Editing an antibody Fv against a phage tail collar protein

The target was a bacterial phage tail collar domain-containing protein, possibly just one domain of it.

Target sequence: MEAYIGTIQLFAGNYAPKDWAFCDGKLLNIRGNEAIFSIIGTQYGGDGHTTFALPNLPNVGDTRYIFCMVGIYPPRE

Starting design: VH: EVHLLESGGNLVQPGGSLRLSCAASGFTLSKYEMSWVRQAPGKGLEWVSGVFSSDDITDYADAVKGRFTITRDNSKNTLYLQMNSLRAEDTAIYYCAKYSLLNNRFQLASWGQGTLVTVSS VL: DIQMTQSPSSLSASVGDRVTITCQASQDIEDYLAWYQQKPGKAPELRIYDADNLHTGVPSRFSGSGSGTDFTFTISSLQPEDIATYYCQQHDGLKSTFGPGTKVDIK

Predicted complex (target, then binder):
């Protein structure tokens, strides 16, 4: 399943699928993640010069939110 | 088709101010990363300033920090560079440029033809 | 800030010659390096990104190589339309540093 970068879904597995990460507020370097940064900026944390953060979303029971790290860049036009 | 047209370059005295404009067509400017790059006469290219599409986060070269401000007006699809406290070394052709994502990295893939700023007594 | 140097500052070559330009960064920039061509009186144009990837529409006679601090730009067979100044550029996010440029002329 190919998703837009930045898509958030609830996931029942105990490891994040390839190209997805759990929404645990992880701090990421802008270097190497420029596409993600262009979409979400620093609204979830980071300094906006070297770092930014993924959303930090609480688990729903045993399920966890996942964030699409690699996928279709959302159409701007 | 991406098109960028700079304007506002002029002769100004040291200490003066000038605002450059970059009219964009073929894309929604506010949704893309943008930059100003300058080139002094007979010299190389120098990155001046940039703005991210998210949060309008801006960055500046040390040589212009505190004197220049990058902004944009979404209703006019136009990028601006406000230049204050101008110095002789700010004399250059100023290019507006649009980033494209190539292999998930920002590259200056589209450029205007530039506008000349001359700072001289 | 990262500083970039280029060698040579200028060169003249004959049509068909192999042309090599080098670029050095003051610190490790991995492959965050691009090459731009600026023809006289024109705006720069992106030719190579990620050190060795040709931008769309760029002729195959152009190539790039290197990683870390040392980079090379090559024109395998110089053509008259390749008269230009060539700049390397490191980038980190939006912020960039360009090399001083290499002017390429035809003999």

HC and LC mark the binder's heavy and light chains, each numbered sequentially. Initially, HC CDR-H1 lay against target R76 and E77, while CDR-H2 met target F37, S38 and T42. CDR-H3 covered target E34, A35, S38 and Y73, and the LC gathered around target R31. All structures and binding outcomes here were computer predictions, not measurements.

1. For the HC Y32K/D55G/N104T and LC Y32F candidate, predicted affinity declined sharply. No reliable pose emerged. HC Y32 had rested against target R76 and E77, HC D55 had hydrogen-bonded to target T42, and HC N104 had touched target A35. Losing an aromatic face and a polar contact together may have hurt, but no edit could be singled out.

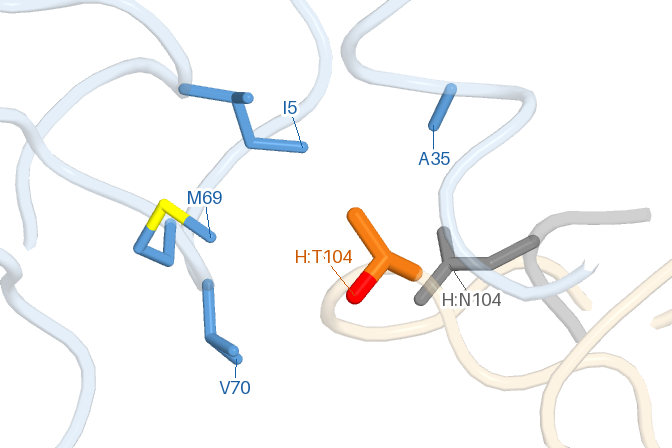
HC N104T near target A35, M69 and V70, with the old side chain gray, the new one orange and target residues blue. These views use one predicted model apiece and draw its polar contacts as dashes; some don't hold up in repeat predictions, and the text doesn't count them.

2. Put simply, LC Y32F/D92E left the binder predicted to stick about as tightly as before. Phenylalanine lost tyrosine's hydrogen bond to the target G32 backbone but still lay against target R31. Glutamate exchanged the R31 salt bridge for packing. Both edits were dropped, though the ring seemed able to manage without its hydroxyl.

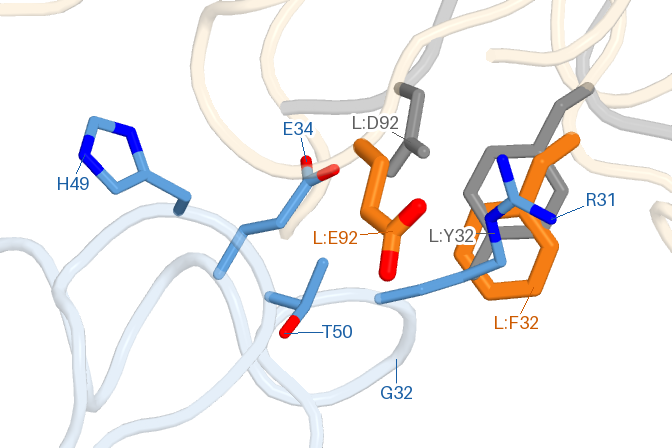
LC Y32F/D92E beside target R31, G32 and E34.

3. In terms of binding, HC K31D/S54Y/R105Y presumably made the binder far inferior to the parent sequence. The model could not place it confidently. HC K31 had contacted target R76, HC S54 had bonded to the target F37 backbone, and HC R105 had only grazed target E34. Tyrosine might have crowded the serine's spot beside target S38.

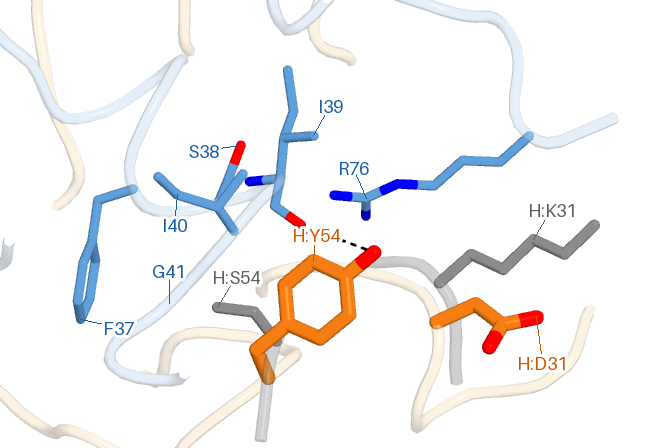
HC S54Y/K31D with target F37, S38 and R76.

4. With LC I29Y/E30D/D92Y, computed affinity declined. Both tyrosines settled against target R31, and LC Y92 also reached target T50, while position 30 remained peripheral. The backbone hydrogen bond from LC 29 and the salt bridge from LC 92 disappeared, so aromatic packing apparently failed to replace the combined polar contacts with that arginine.

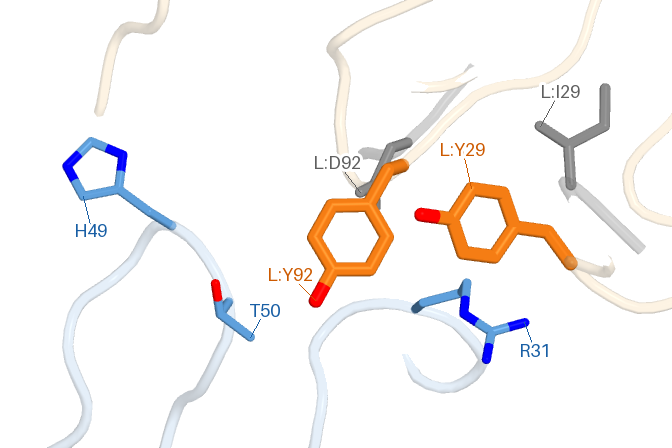
LC D92Y/I29Y near target R31, H49 and T50.

5. HC L29F/S100G made the binder stick much less tightly in the prediction, leaving no dependable pose. Neither original residue, in CDR-H1 and CDR-H3 respectively, had consistently touched the target, so contacts did not explain the drop.

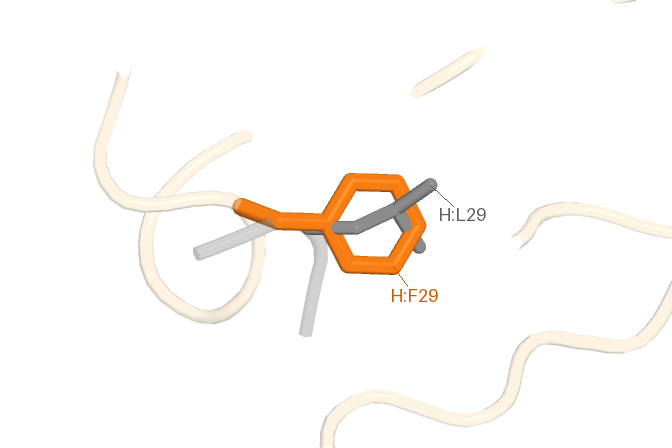
HC L29F, with the variant laid onto the earlier pose and no target residue close enough to draw.

6. HC T28N/I57E with LC D92E was predicted to be inferior to the parent sequence. Its placement was uncertain. HC T28 had hydrogen-bonded to target E77, and HC I57 had leaned on target F37, where a carboxylate would be a poor substitute for a hydrophobic group. LC D92E had been tolerated in candidate 2, which pointed suspicion toward the HC edits.

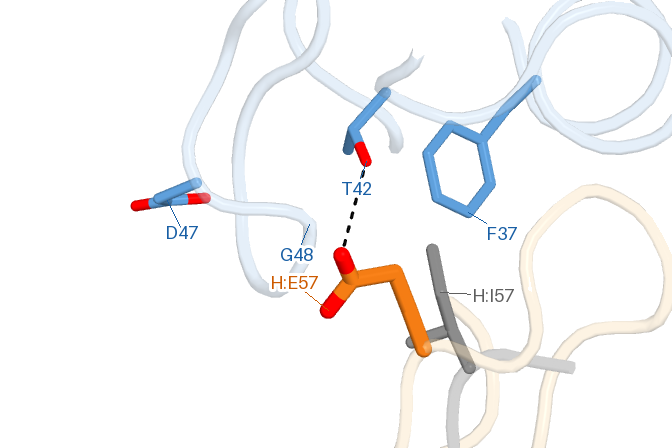
HC I57E among target F37, T42, D47 and G48.

7. For HC E33S/S54V/T58N, modelled affinity held roughly steady, and the parent sequence stayed. HC S33 gave up the salt bridge to target R76. HC V54 traded a hydrogen bond for packing on target F37 and G41, and HC N58 still only brushed target H49. Extra packing elsewhere, on target I30 and E34, may have offset these losses and the vanished bonds to target E77 and S38.

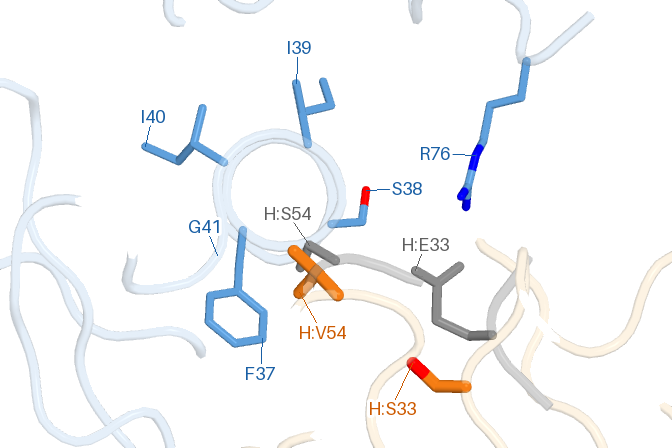
HC S54V/E33S with target F37, G41 and R76.

8. HC L29F/F106M with LC Y32F/D92E made the binder stick more tightly, as modelled, and became the parent sequence. HC F106 had covered target E34 and S38; methionine lay against E34 and F37 and added a backbone hydrogen bond to E34. Its flexibility plausibly suited this helical surface. The LC pair, neutral earlier, again packed against target R31, and HC F29 made no lasting contact. The two HC edits could not be separated.

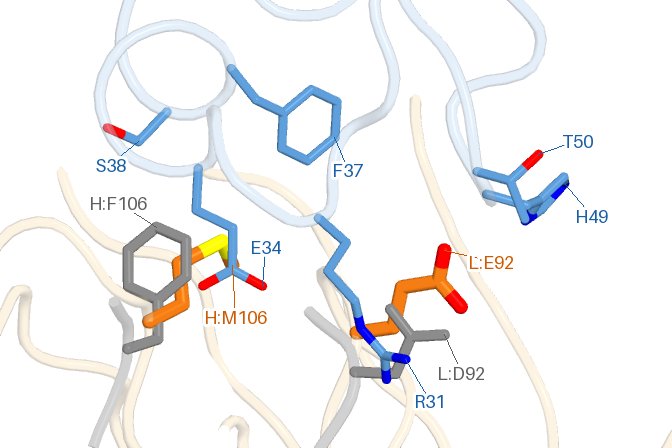
HC F106M and LC D92E with target R31, E34, F37 and S38.

9. As a binder, HC K31I/Y32N with LC H91N/S96Q was presumably far inferior to the parent sequence. HC I31 still held target R76, but HC N32 scarcely reached it and lost tyrosine's contacts with target E77. LC N91 added a hydrogen bond to target E34, while LC Q96 stayed out of contact. The missing ring was a likely cost, along with the lost HC T28 backbone bond to E77.

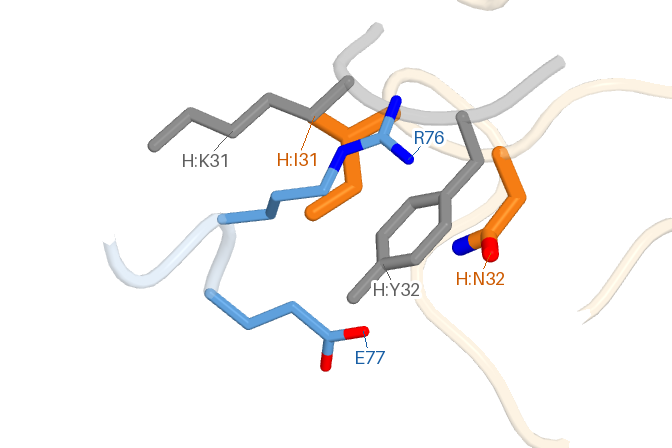
HC K31I/Y32N beside target R76 and E77.

10. Predicted affinity for HC F27G/F52Y with LC F32Y fell steeply, and no convincing pose remained. HC F52 had nestled against target F37, S38 and G41, perhaps leaving no room for a hydroxyl. HC F27 had only skimmed target E77, but glycine could have loosened CDR-H1. The LC edit merely restored the starting tyrosine by target R31.

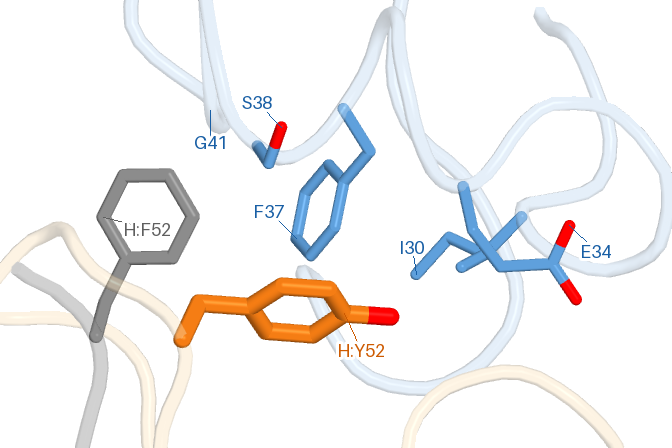
HC F52Y surrounded by target I30, F37, S38 and G41.

11. Put simply, HC S100G/Q107L gave tighter predicted binding, and both edits were kept. Neither position contacted the target steadily before or after, although LC I29 gained packing on target R31. A change in CDR-H3 shape was possible but unproven. HC L29F and S100G, unfavorable together in candidate 5, now coexisted, suggesting that sequence context mattered.

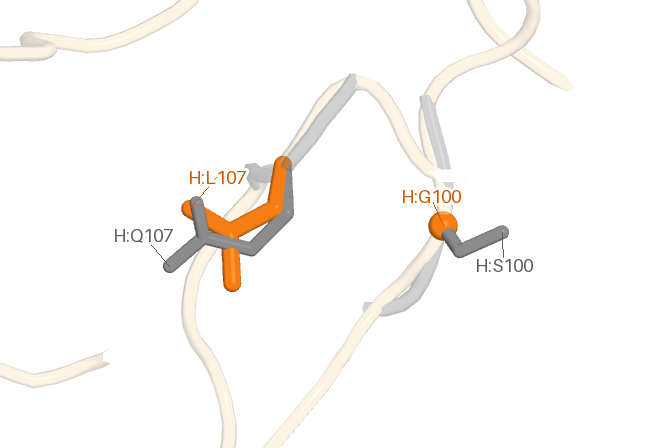
HC S100G/Q107L, with no target residue near enough to show.

12. HC S53N/N103G with LC K95L was computed to be superior to the parent sequence and replaced it. The longer asparagine recovered a hydrogen bond to the target S38 backbone that serine had lost in candidate 8. The other edited positions remained out of contact, but LC E92 gained a salt bridge to target R31. Either gain could have helped.

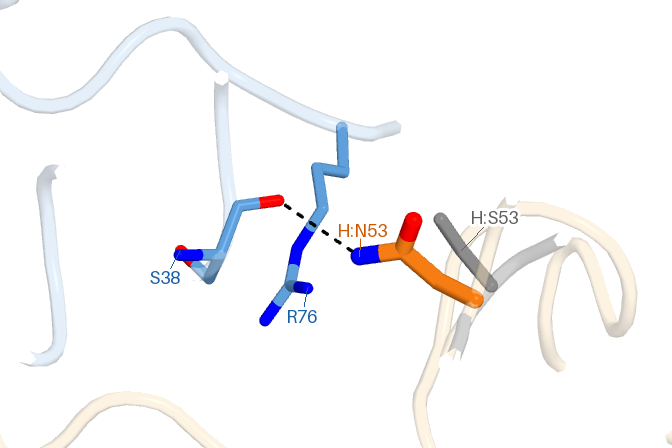
HC S53N with target S38 and R76.

13. For HC L102I with LC N53K/S96A, predicted affinity improved, and all three edits were carried forward. None of these positions, in CDR-H3, CDR-L2 and CDR-L3, had a stable target contact before or after, so the contacts offered no explanation.

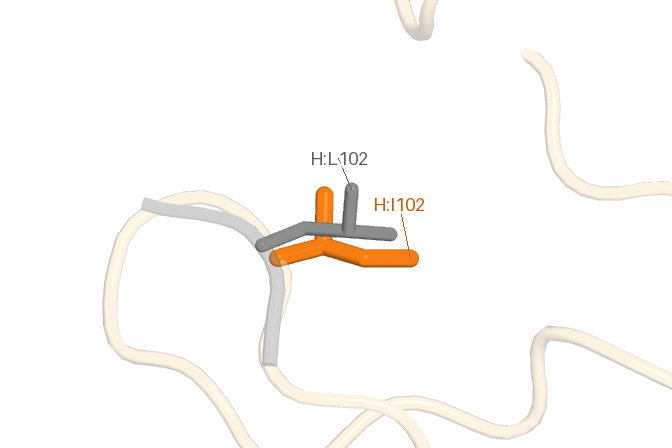
HC L102I, with no target residue within drawing range.

14. HC M106T with LC H91Y/G93H left the binder expected to stick far less tightly, without a trustworthy pose. All three original residues had hydrogen-bonded to target E34, with HC M106 and LC G93 using their backbones. Shortening methionine probably sacrificed packing on target F37, and the larger LC residues may have crowded E34.

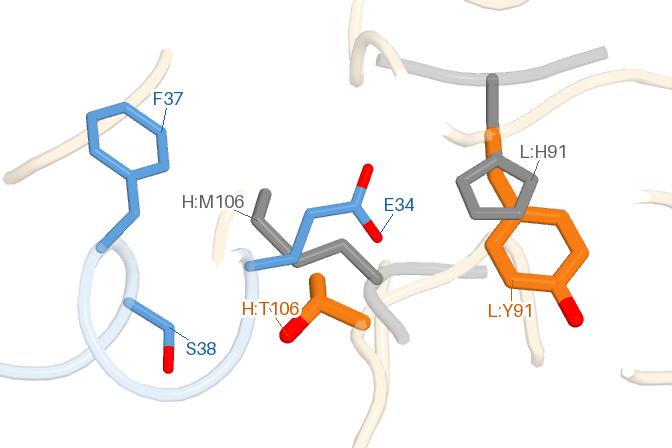
HC M106T and LC H91Y near target E34, F37 and S38, with the variant laid onto the earlier pose.

15. For binding, HC Y32L with LC H91K/E92D presumably fell far below the parent sequence. Leucine lost tyrosine's hold on target R76 and E77, and neighboring HC E33 lost its salt bridge. Despite its positive charge, LC K91 gave up histidine's bond to target E34 and made a backbone bond to target R31. LC D92 kept the R31 salt bridge but no longer reached target T50.

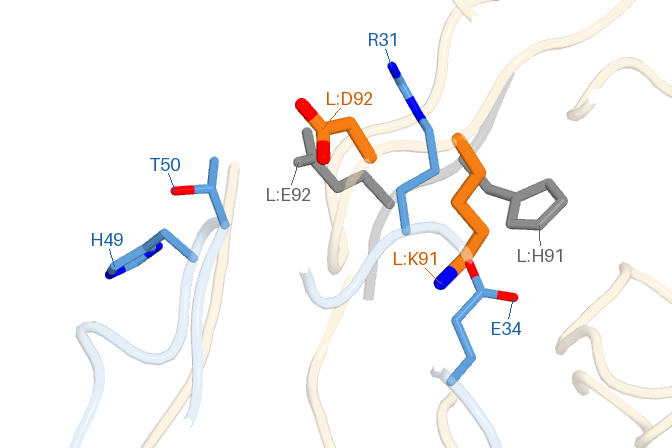
LC E92D/H91K with target R31, E34 and T50.

16. With HC D59Q/N104W and LC F32E, modelled affinity declined sharply. HC Q59 retained target H49 and added a bond to the target D47 backbone, while HC W104 extended from target A35 to Y73. LC E32 formed a salt bridge with target R31 but sat near the like-charged target E34. That repulsion, plus the lost HC N53 bond to target S38, may have outweighed the additions.

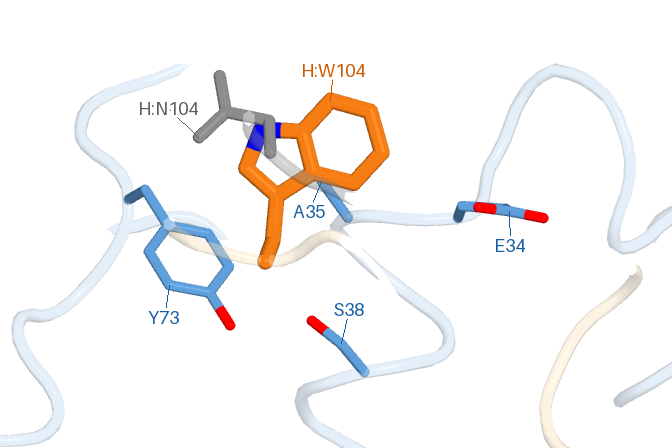
HC N104W near target A35 and Y73, with the old binder laid onto the new pose.

Candidate 13 was the best overall, with a confidently modelled interface and far better predicted binding than the start. It carried HC L29F/S53N/S100G/L102I/N103G/F106M/Q107L and LC Y32F/N53K/D92E/K95L/S96A.

Final design: VH: EVHLLESGGNLVQPGGSLRLSCAASGFTFSKYEMSWVRQAPGKGLEWVSGVFNSDDITDYADAVKGRFTITRDNSKNTLYLQMNSLRAEDTAIYYCAKYGLIGNRMLLASWGQGTLVTVSS VL: DIQMTQSPSSLSASVGDRVTITCQASQDIEDFLAWYQQKPGKAPELRIYDADKLHTGVPSRFSGSGSGTDFTFTISSLQPEDIATYYCQQHEGLLATFGPGTKVDIK

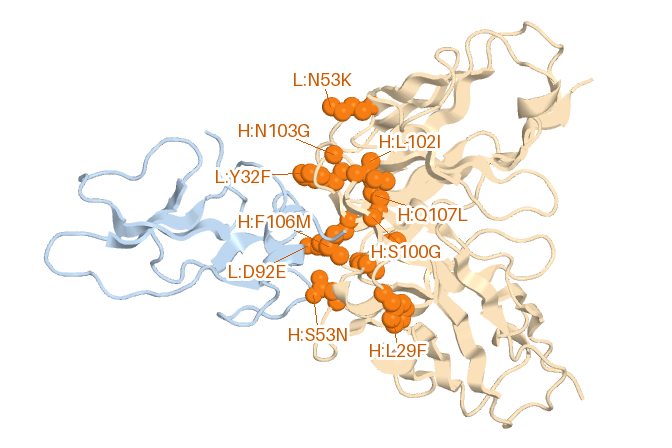
The whole final complex, target pale blue and binder pale orange, with side chains changed from the start as orange spheres.

For this target, the predictions favored an aromatic HC Y32 against target R76 and E77, with HC T28 hydrogen-bonding alongside. Target F37 suited the hydrophobic HC F52, I57 and M106, while HC N53 supplied a polar partner for the S38 backbone. Target R31 suited a ring at LC 32 and an acid at LC 92, and target E34 took hydrogen bonds from LC H91 and the LC G93 backbone.

The predictions disfavored candidates that removed the HC Y32 ring, put charge against target F37, placed an acid near target E34 or enlarged LC 91 and 93. Because edits always came in groups, these preferences remained inferences, and some predicted gains came from positions with no steady target contact.